# Substitutions at a nanobody interface with L-dopachrome isomerase

A glutamate projecting from a helix distinguished the site studied on Echinacea L-dopachrome isomerase, where it adjoined a largely nonpolar surface and a loop. All structures and binding outcomes described here came from computational prediction, and none was measured.

Target sequence, possibly one domain of the protein: MPLIVINTNIQKSLIPEGFLKGFTKVYSEAVGREEKAINCSLFSGVEMIKNGTDDPACVITIQHTISQDTDGRRATNKILLDYMQTQLKLTDDIMTRFNVVFLTPGRDEIGTSTGLLCDKK

Starting nanobody: DVQLVESGGGLVQAGGSLRLSCAASGFTLSKYGMYWGRQAPGKGREWVSGITKKGSYKAYASSVKGRFTISRDNAKNTLYLQMNNLKPEDTALYYCAKLGVDEGPSKYWGQGTQVTVSS

Computed backbone of the complex, before any changes:
Amino acid sequence: MPLIVINTNIQKSLIPEGFLKGFTKVYSEAVGREEKAINCSLFSGVEMIKNGTDDPACVITIQHTISQDTDGRRATNKILLDYMQTQLKLTDDIMTRFNVVFLTPGRDEIGTSTGLLCDKK
Amino acid sequence: DVQLVESGGGLVQAGGSLRLSCAASGFTLSKYGMYWGRQAPGKGREWVSGITKKGSYKAYASSVKGRFTISRDNAKNTLYLQMNNLKPEDTALYYCAKLGVDEGPSKYWGQGTQVTVSS
Repeated sequence: MPLIVINTNIQKSLIPEGFLKGFTKVYSEAVGREEKAINCSLFSGVEMIKNGTDDPACVITIQHTISQDTDGRRATNKILLDYMQTQLKLTDDIMTRFNVVFLTPGRDEIGTSTGLLCDKK
Repeated sequence: DVQLVESGGGLVQAGGSLRLSCAASGFTLSKYGMYWGRQAPGKGREWVSGITKKGSYKAYASSVKGRFTISRDNAKNTLYLQMNNLKPEDTALYYCAKLGVDEGPSKYWGQGTQVTVSS
């Protein structure tokens, strides 16, 4: 059950139709999880400061109970950021202000309406 | 047995080309994203290129972008790396590996294939 949050100061008006659904598909194909198991949220127009400026920036937090090795994360990071750069029409310089955070919570660290994720098959 | 076998390496002059292959056995390649990595003498491992399970999305390290092309033939259970305009700094042991999350044989990689680029 991947839980993904995208926070960016890029304004909603600059984000193309279908962007978030496309991001979900890219992640699904990279890591081999079905799209329907991936939960993504996009927070655009958020106030952000990075390295002392409010130039375009983004933090993508990926919480997935099953981890990749370090080289897998390198490849996934590049695939996702290339998607972001292409869709948002960003320069290589601005992409240095984009970060992906990979977290691996335990199934006992995710709550559901009926208990904990570890209680499900 | 799950195996990944790399081939196609060798000695080549700078500016030359090589095509590496990674043949998978014991698992179905089309279920996974894949990547190529390399390790140069006296250096740590460096990832080179990745490809999603359907081949719709590809990524490259900046040092090889525009010169290397990753591809896959899922019917033949094989991953490829076309390397053009080779440079001495591309000299390394090249290996392939599964890109996806750790659900089964996620840590498998082969013995690698040596690429040596002479000036």

Residues were numbered sequentially along each chain, without an antibody scheme. Initially, the binder's CDR2 surrounded that glutamate, E29, while CDR3 reached target V31, H64 and I66. Binder Y35, R45 and W47 met the target helix bearing D71 and A75. Each mutant was made from the best design so far, and its substitutions were carried forward only where stated.

## CDR2, CDR3 and the A75 helix

The first mutant combined K58T in CDR2 with P105G in CDR3. K58 had only grazed target D82, and P105 had no persistent contact. The pair had essentially no effect on predicted binding. The new residues remained equally peripheral, and contacts gained elsewhere, including a hydrogen bond from the binder's G100 backbone to target Q68, brought no evident advantage.

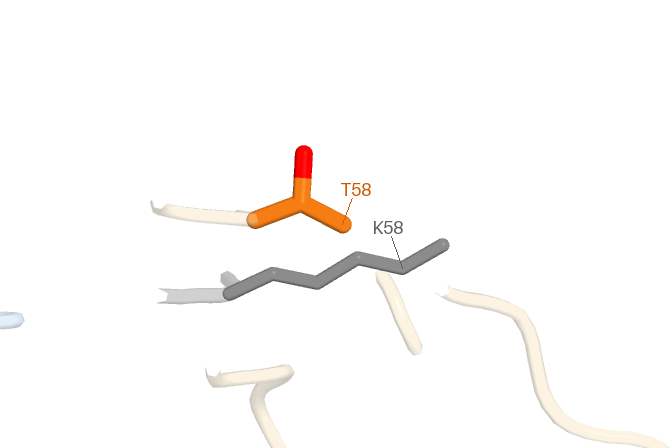
K58T, with the old side chain gray and the new one orange; target residues, blue in close-ups, were too distant to draw. Dashes in these pictures mark polar contacts in a single prediction; the text goes by what most predictions agree on, which may be fewer bonds.

Y35F altered a CDR1 tyrosine resting against target D71 and A75, while G100E replaced a CDR3 glycine brushing target A30, V31 and Q68. Compared with the best design so far, they produced far looser predicted binding, and the nanobody could not be reliably placed. A charged side chain may have fitted poorly beside target A30 and V31, although the lost tyrosine hydroxyl could also have mattered.

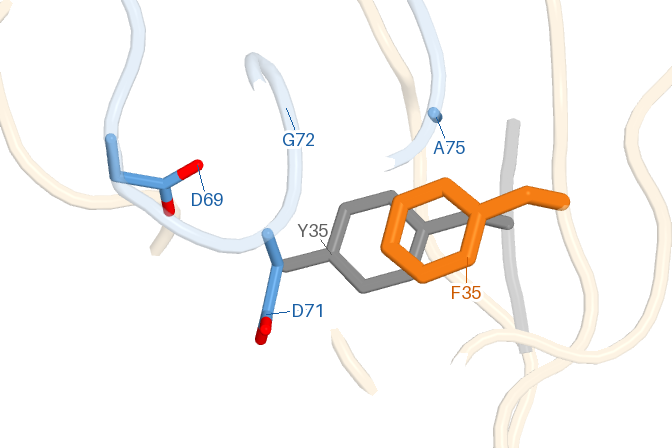
Y35F beside target D69, D71, G72 and A75.

L99H was paired with P105G, changing a CDR3 leucine that lay against target A30, G72 and A75, and the noncontacting proline. Predicted binding was far better than that of the starting design, and this mutant became the best design so far. H99 packed against target A30, V31, A75 and T76 and hydrogen-bonded to T76, including its backbone. The bond from binder G100 to target Q68 reappeared, while that from binder T52 to target E29 was lost. Because G105 made no steady contact and had appeared in a neutral mutant, histidine was the likelier contributor, offering both a flat packing surface and polar nitrogens.

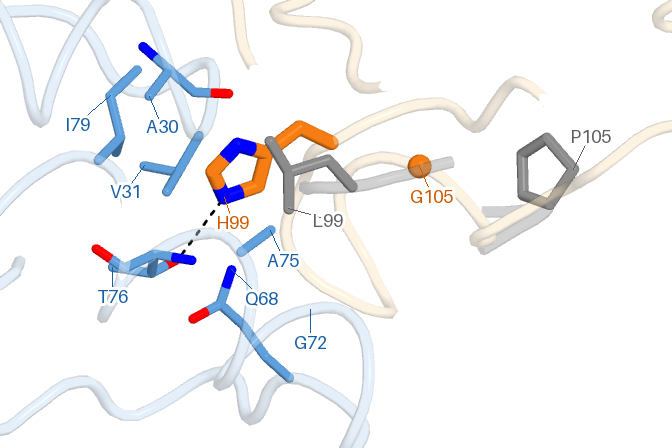
L99H and P105G with target A30, V31, A75 and T76.

Y57Q and H99L came next. In CDR2, Y57 had contacted target V26, I79, D82 and Y83, hydrogen-bonding to D82 and the Y83 backbone, while H99 had bonded to target T76. The substitutions greatly weakened predicted binding, leaving no dependable arrangement of the complex. Either the lost tyrosine ring or the lost histidine bonds could have been responsible.

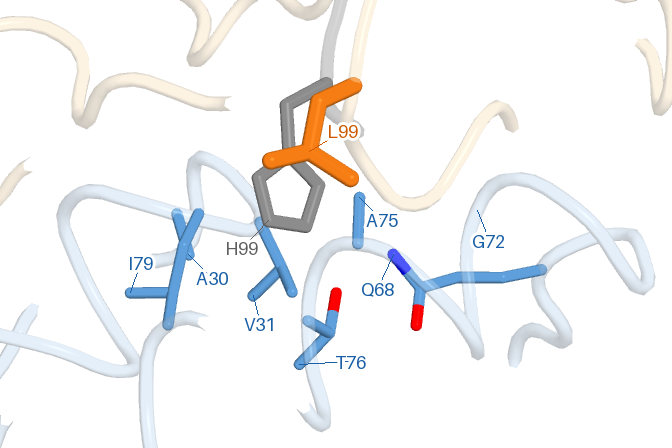
H99L near target A30, A75, T76 and I79.

H99L was then combined with E103G, replacing the partner of target T76 and a CDR3 glutamate that skimmed target I66. Relative to the best design so far, the pair produced looser modelled binding. L99 lay against target A30, G72 and A75, G103 had no steady contact, and binder T52 regained its bond to target E29. Leucine apparently filled the space but could not replace the hydrogen bonding to T76.

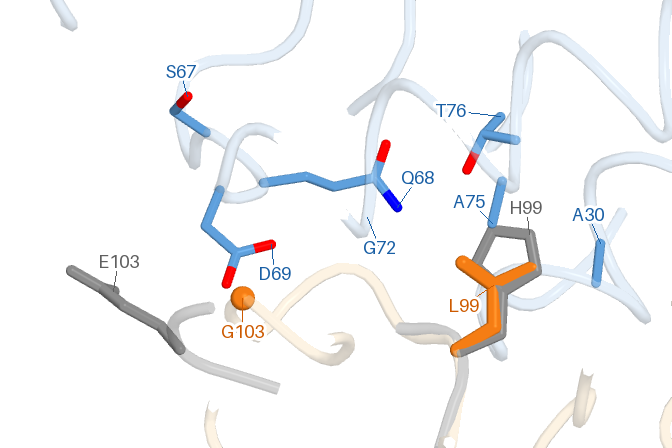
H99L and E103G with target A30, Q68, G72, A75 and T76.

## CDR1 and the surface around target A30 and V31

Y35V and V101E changed the tyrosine on target A75 and a CDR3 valine nestled against target V31 and H64. Binding was predicted to be far worse than that of the best design so far, with no credible placement. Shortening residue 35 may have left a gap, and glutamate may have buried a charge against a nonpolar surface.

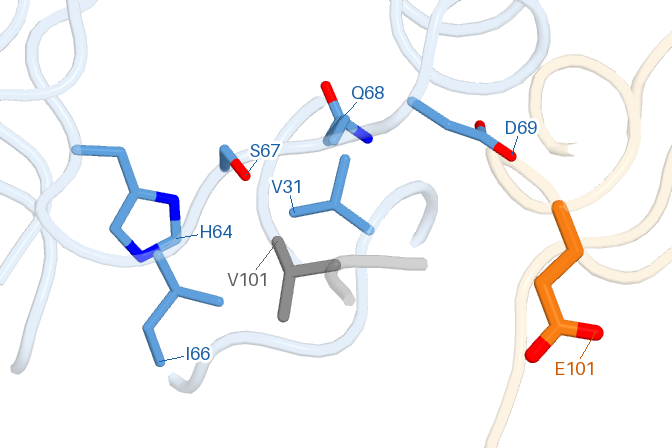
V101E, overlaid on the earlier design's pose, with target V31, H64 and I66.

Y35P replaced the same tyrosine on target A75, accompanied by K54N at a CDR2 lysine lying against target E29. Together they sharply weakened predicted binding, and the nanobody's position became uncertain. Proline could have distorted the local backbone as well as removing the ring; the asparagine's effect could not be separated.

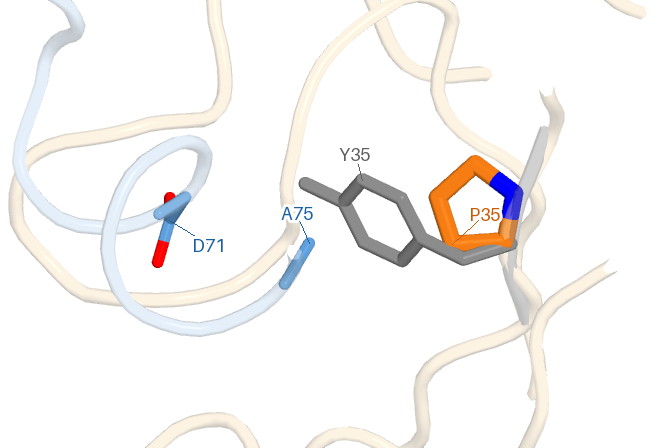
Y35P, overlaid on the earlier design's pose, with target D71 and A75.

K53P and H99I replaced a CDR2 lysine that packed against target E29, bonding backbone to backbone, and the histidine at target T76. Against the best design so far, they gave much looser computed binding and no trustworthy complex. Proline may have reshaped the loop, while isoleucine's side chain could not hydrogen-bond.

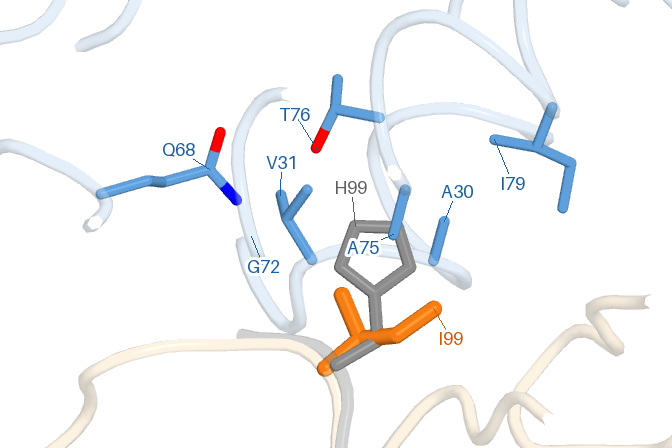
H99I, overlaid on the earlier design's pose, with target A30, V31, A75 and T76.

G33F enlarged a CDR1 glycine lightly touching target E29 and A30, and S56D changed a CDR2 serine hydrogen-bonded to E29. Expected binding fell far below that of the best design so far, without a reliable orientation. Phenylalanine may have crowded the target helix, and aspartate probably faced repulsion from E29.

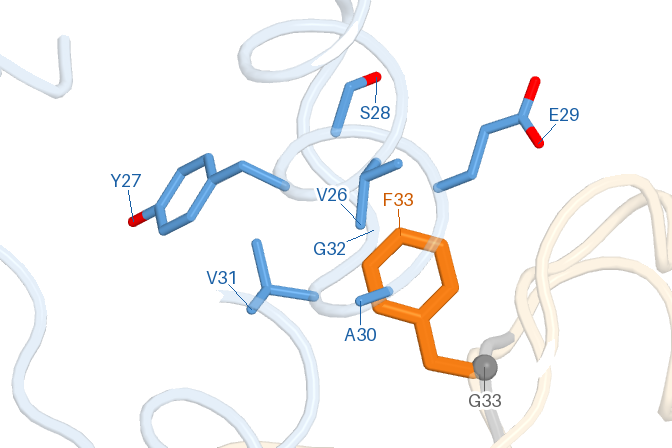
G33F, overlaid on the earlier design's pose, with target V26 through G32.

## Partners of target E29 and T76

S56T and H99L altered the residues hydrogen-bonded to target E29 and T76, respectively. The pair greatly weakened predicted binding. T56 kept the E29 bond, and L99 touched target A30, G72, A75 and T76 without hydrogen-bonding. Losing histidine probably contributed, but the contacts did not explain why the decline exceeded that with H99L and E103G.

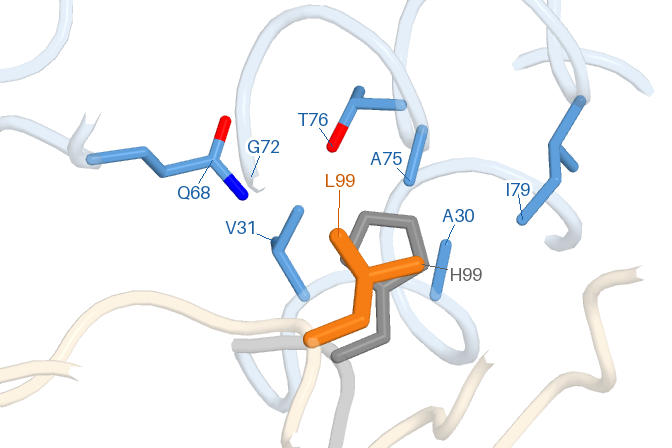
H99L among target A30, G72, A75 and T76.

K53E reversed a charge beside target E29, while H99Y enlarged the ring bonded to target T76. Compared with the best design so far, this mutant showed far looser predicted binding and could not be positioned with confidence. Repulsion between the glutamates and a poor fit for tyrosine were both plausible causes.

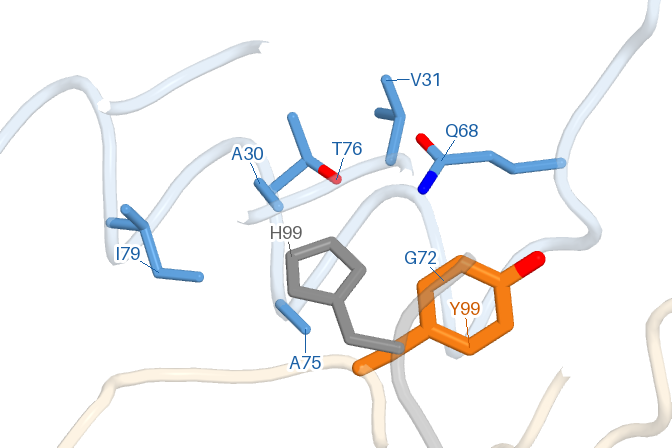
H99Y with target A30, V31, A75 and T76.

## The I66 to Q68 loop and the E29 flank

G100S and D102T both lay in CDR3, where the G100 backbone had bonded to target Q68 and D102 had grazed target I66 and S67. Predicted binding was on par with that of the best design so far. S100 preserved the backbone bond and T102 only brushed I66, suggesting that modest side chains could be accommodated here.

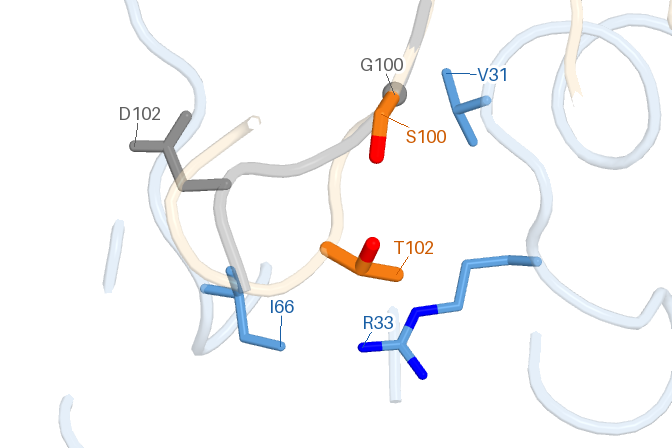
G100S and D102T, with the old binder overlaid on the new pose, near target V31, R33 and I66.

H99L with D102T replaced the histidine bonded to target T76 and the aspartate skirting target I66 and S67. The combination severely weakened modelled binding, and no convincing complex emerged. Since D102T had been tolerated alongside G100S, the loss of histidine was the more probable cause.

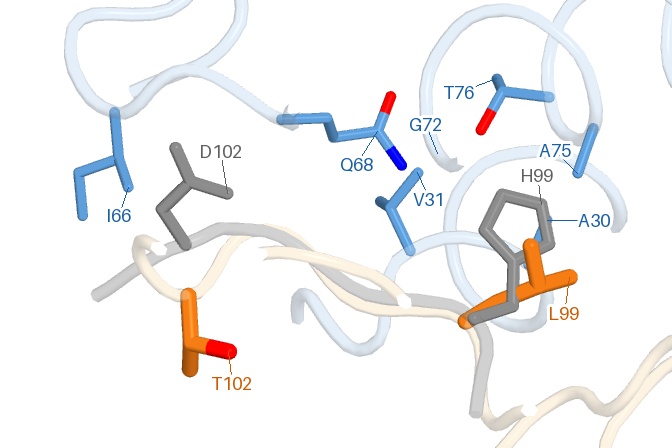
H99L and D102T with target A30, I66, Q68 and T76.

G50P changed a CDR2 glycine in marginal contact with target I79, and V101Q the valine against target V31 and H64. They produced far looser predicted binding than the best design so far, leaving the docking unresolved. Proline may have strained the backbone, or glutamine, like glutamate, may have been too long and polar for the valine's place.

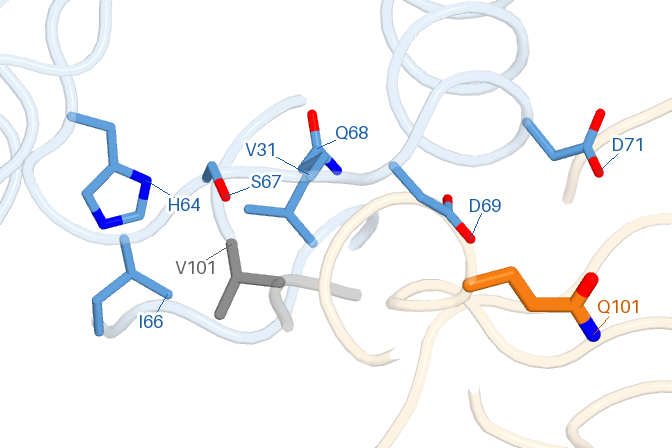
V101Q, overlaid on the earlier design's pose, with target V31, H64 and I66.

K53R and E103P replaced the lysine against target E29 and the glutamate near target I66. Computed binding was comparable to that of the best design so far. R53 retained the packing and backbone bond to E29, while P103 made no lasting contact. Arginine presumably served because it was also long, flexible and positive.

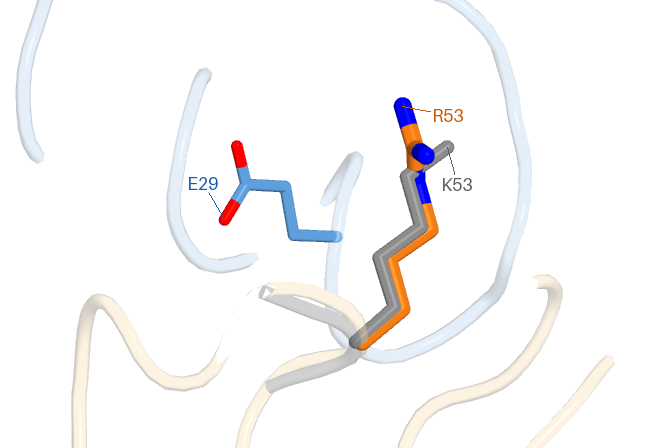
K53R beside target E29.

K53H and E103M changed those same neighbors of target E29 and I66. They strongly weakened predicted binding, with no reliable placement. Histidine, shorter and mostly uncharged, may have complemented E29 less well than lysine or arginine, although an effect of methionine could not be excluded.

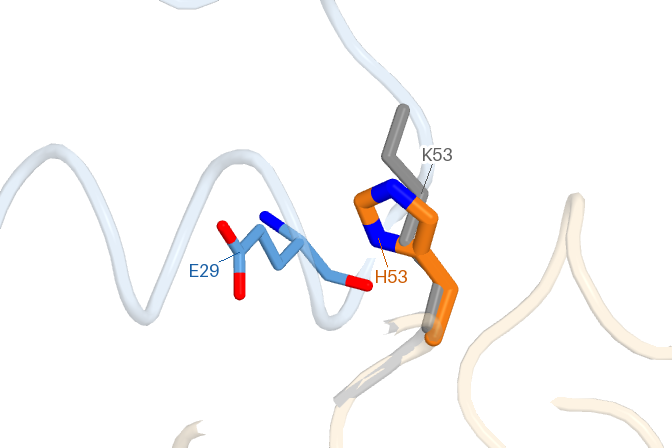
K53H beside target E29.

K54S shortened a lysine resting on target E29, and D102G removed the side chain of a residue grazing target I66 and S67. Compared with the best design so far, they produced tighter predicted binding, and both were retained. S54 hydrogen-bonded to E29 through its side chain and backbone, and G102 bonded backbone to backbone with S67. Binder T52 recovered its E29 bond but lost contact with target A30. Smaller residues may have let both loops settle closer, though neither substitution was tested alone.

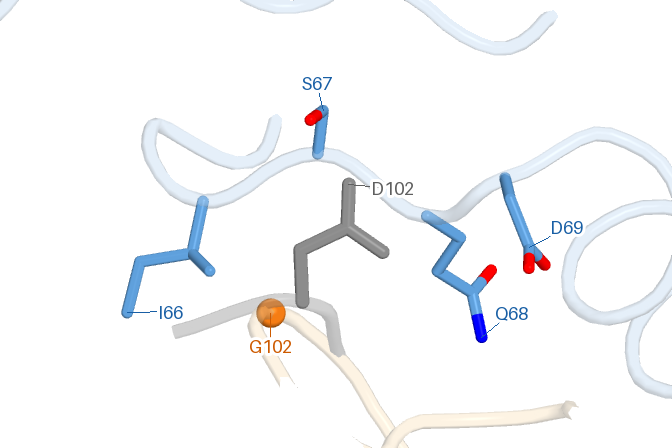
D102G with target I66, S67, Q68 and D69.

## The interface as a whole

The best design overall carried K54S, L99H, D102G and P105G. Its predicted binding was far better than that of the starting nanobody, although the interface was modelled with only moderate confidence.

Final nanobody: DVQLVESGGGLVQAGGSLRLSCAASGFTLSKYGMYWGRQAPGKGREWVSGITKSGSYKAYASSVKGRFTISRDNAKNTLYLQMNNLKPEDTALYYCAKHGVGEGGSKYWGQGTQVTVSS

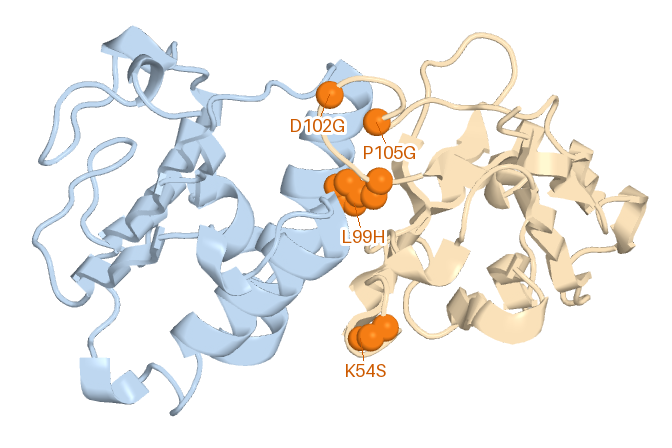
The final complex, with the target pale blue, the binder pale orange and side chains differing from the start as orange spheres.

The predictions most consistently favored histidine at binder position 99, where it combined packing with hydrogen bonding to target T76. Around target E29, they favored small hydroxyl-bearing residues at binder positions 52, 54 and 56, with lysine or arginine at 53. Binder Y35, Y57 and V101 supplied aromatic or nonpolar packing, while glycines at 100 and 102 offered backbone bonds to the target loop, with serine also tolerated at 100. Framework W47 added packing, and framework R45 and K65 formed salt bridges with target D71 and D82, although these positions were never varied.

Because substitutions came in pairs, individual liabilities remained inferences. The predictions disfavored mutants with leucine, isoleucine or tyrosine at binder position 99, acidic residues facing target E29, histidine at 53, long polar side chains at 100 or 101, bulk at 33, loss of tyrosine at 35 or 57, or proline at 35, 50 or 53.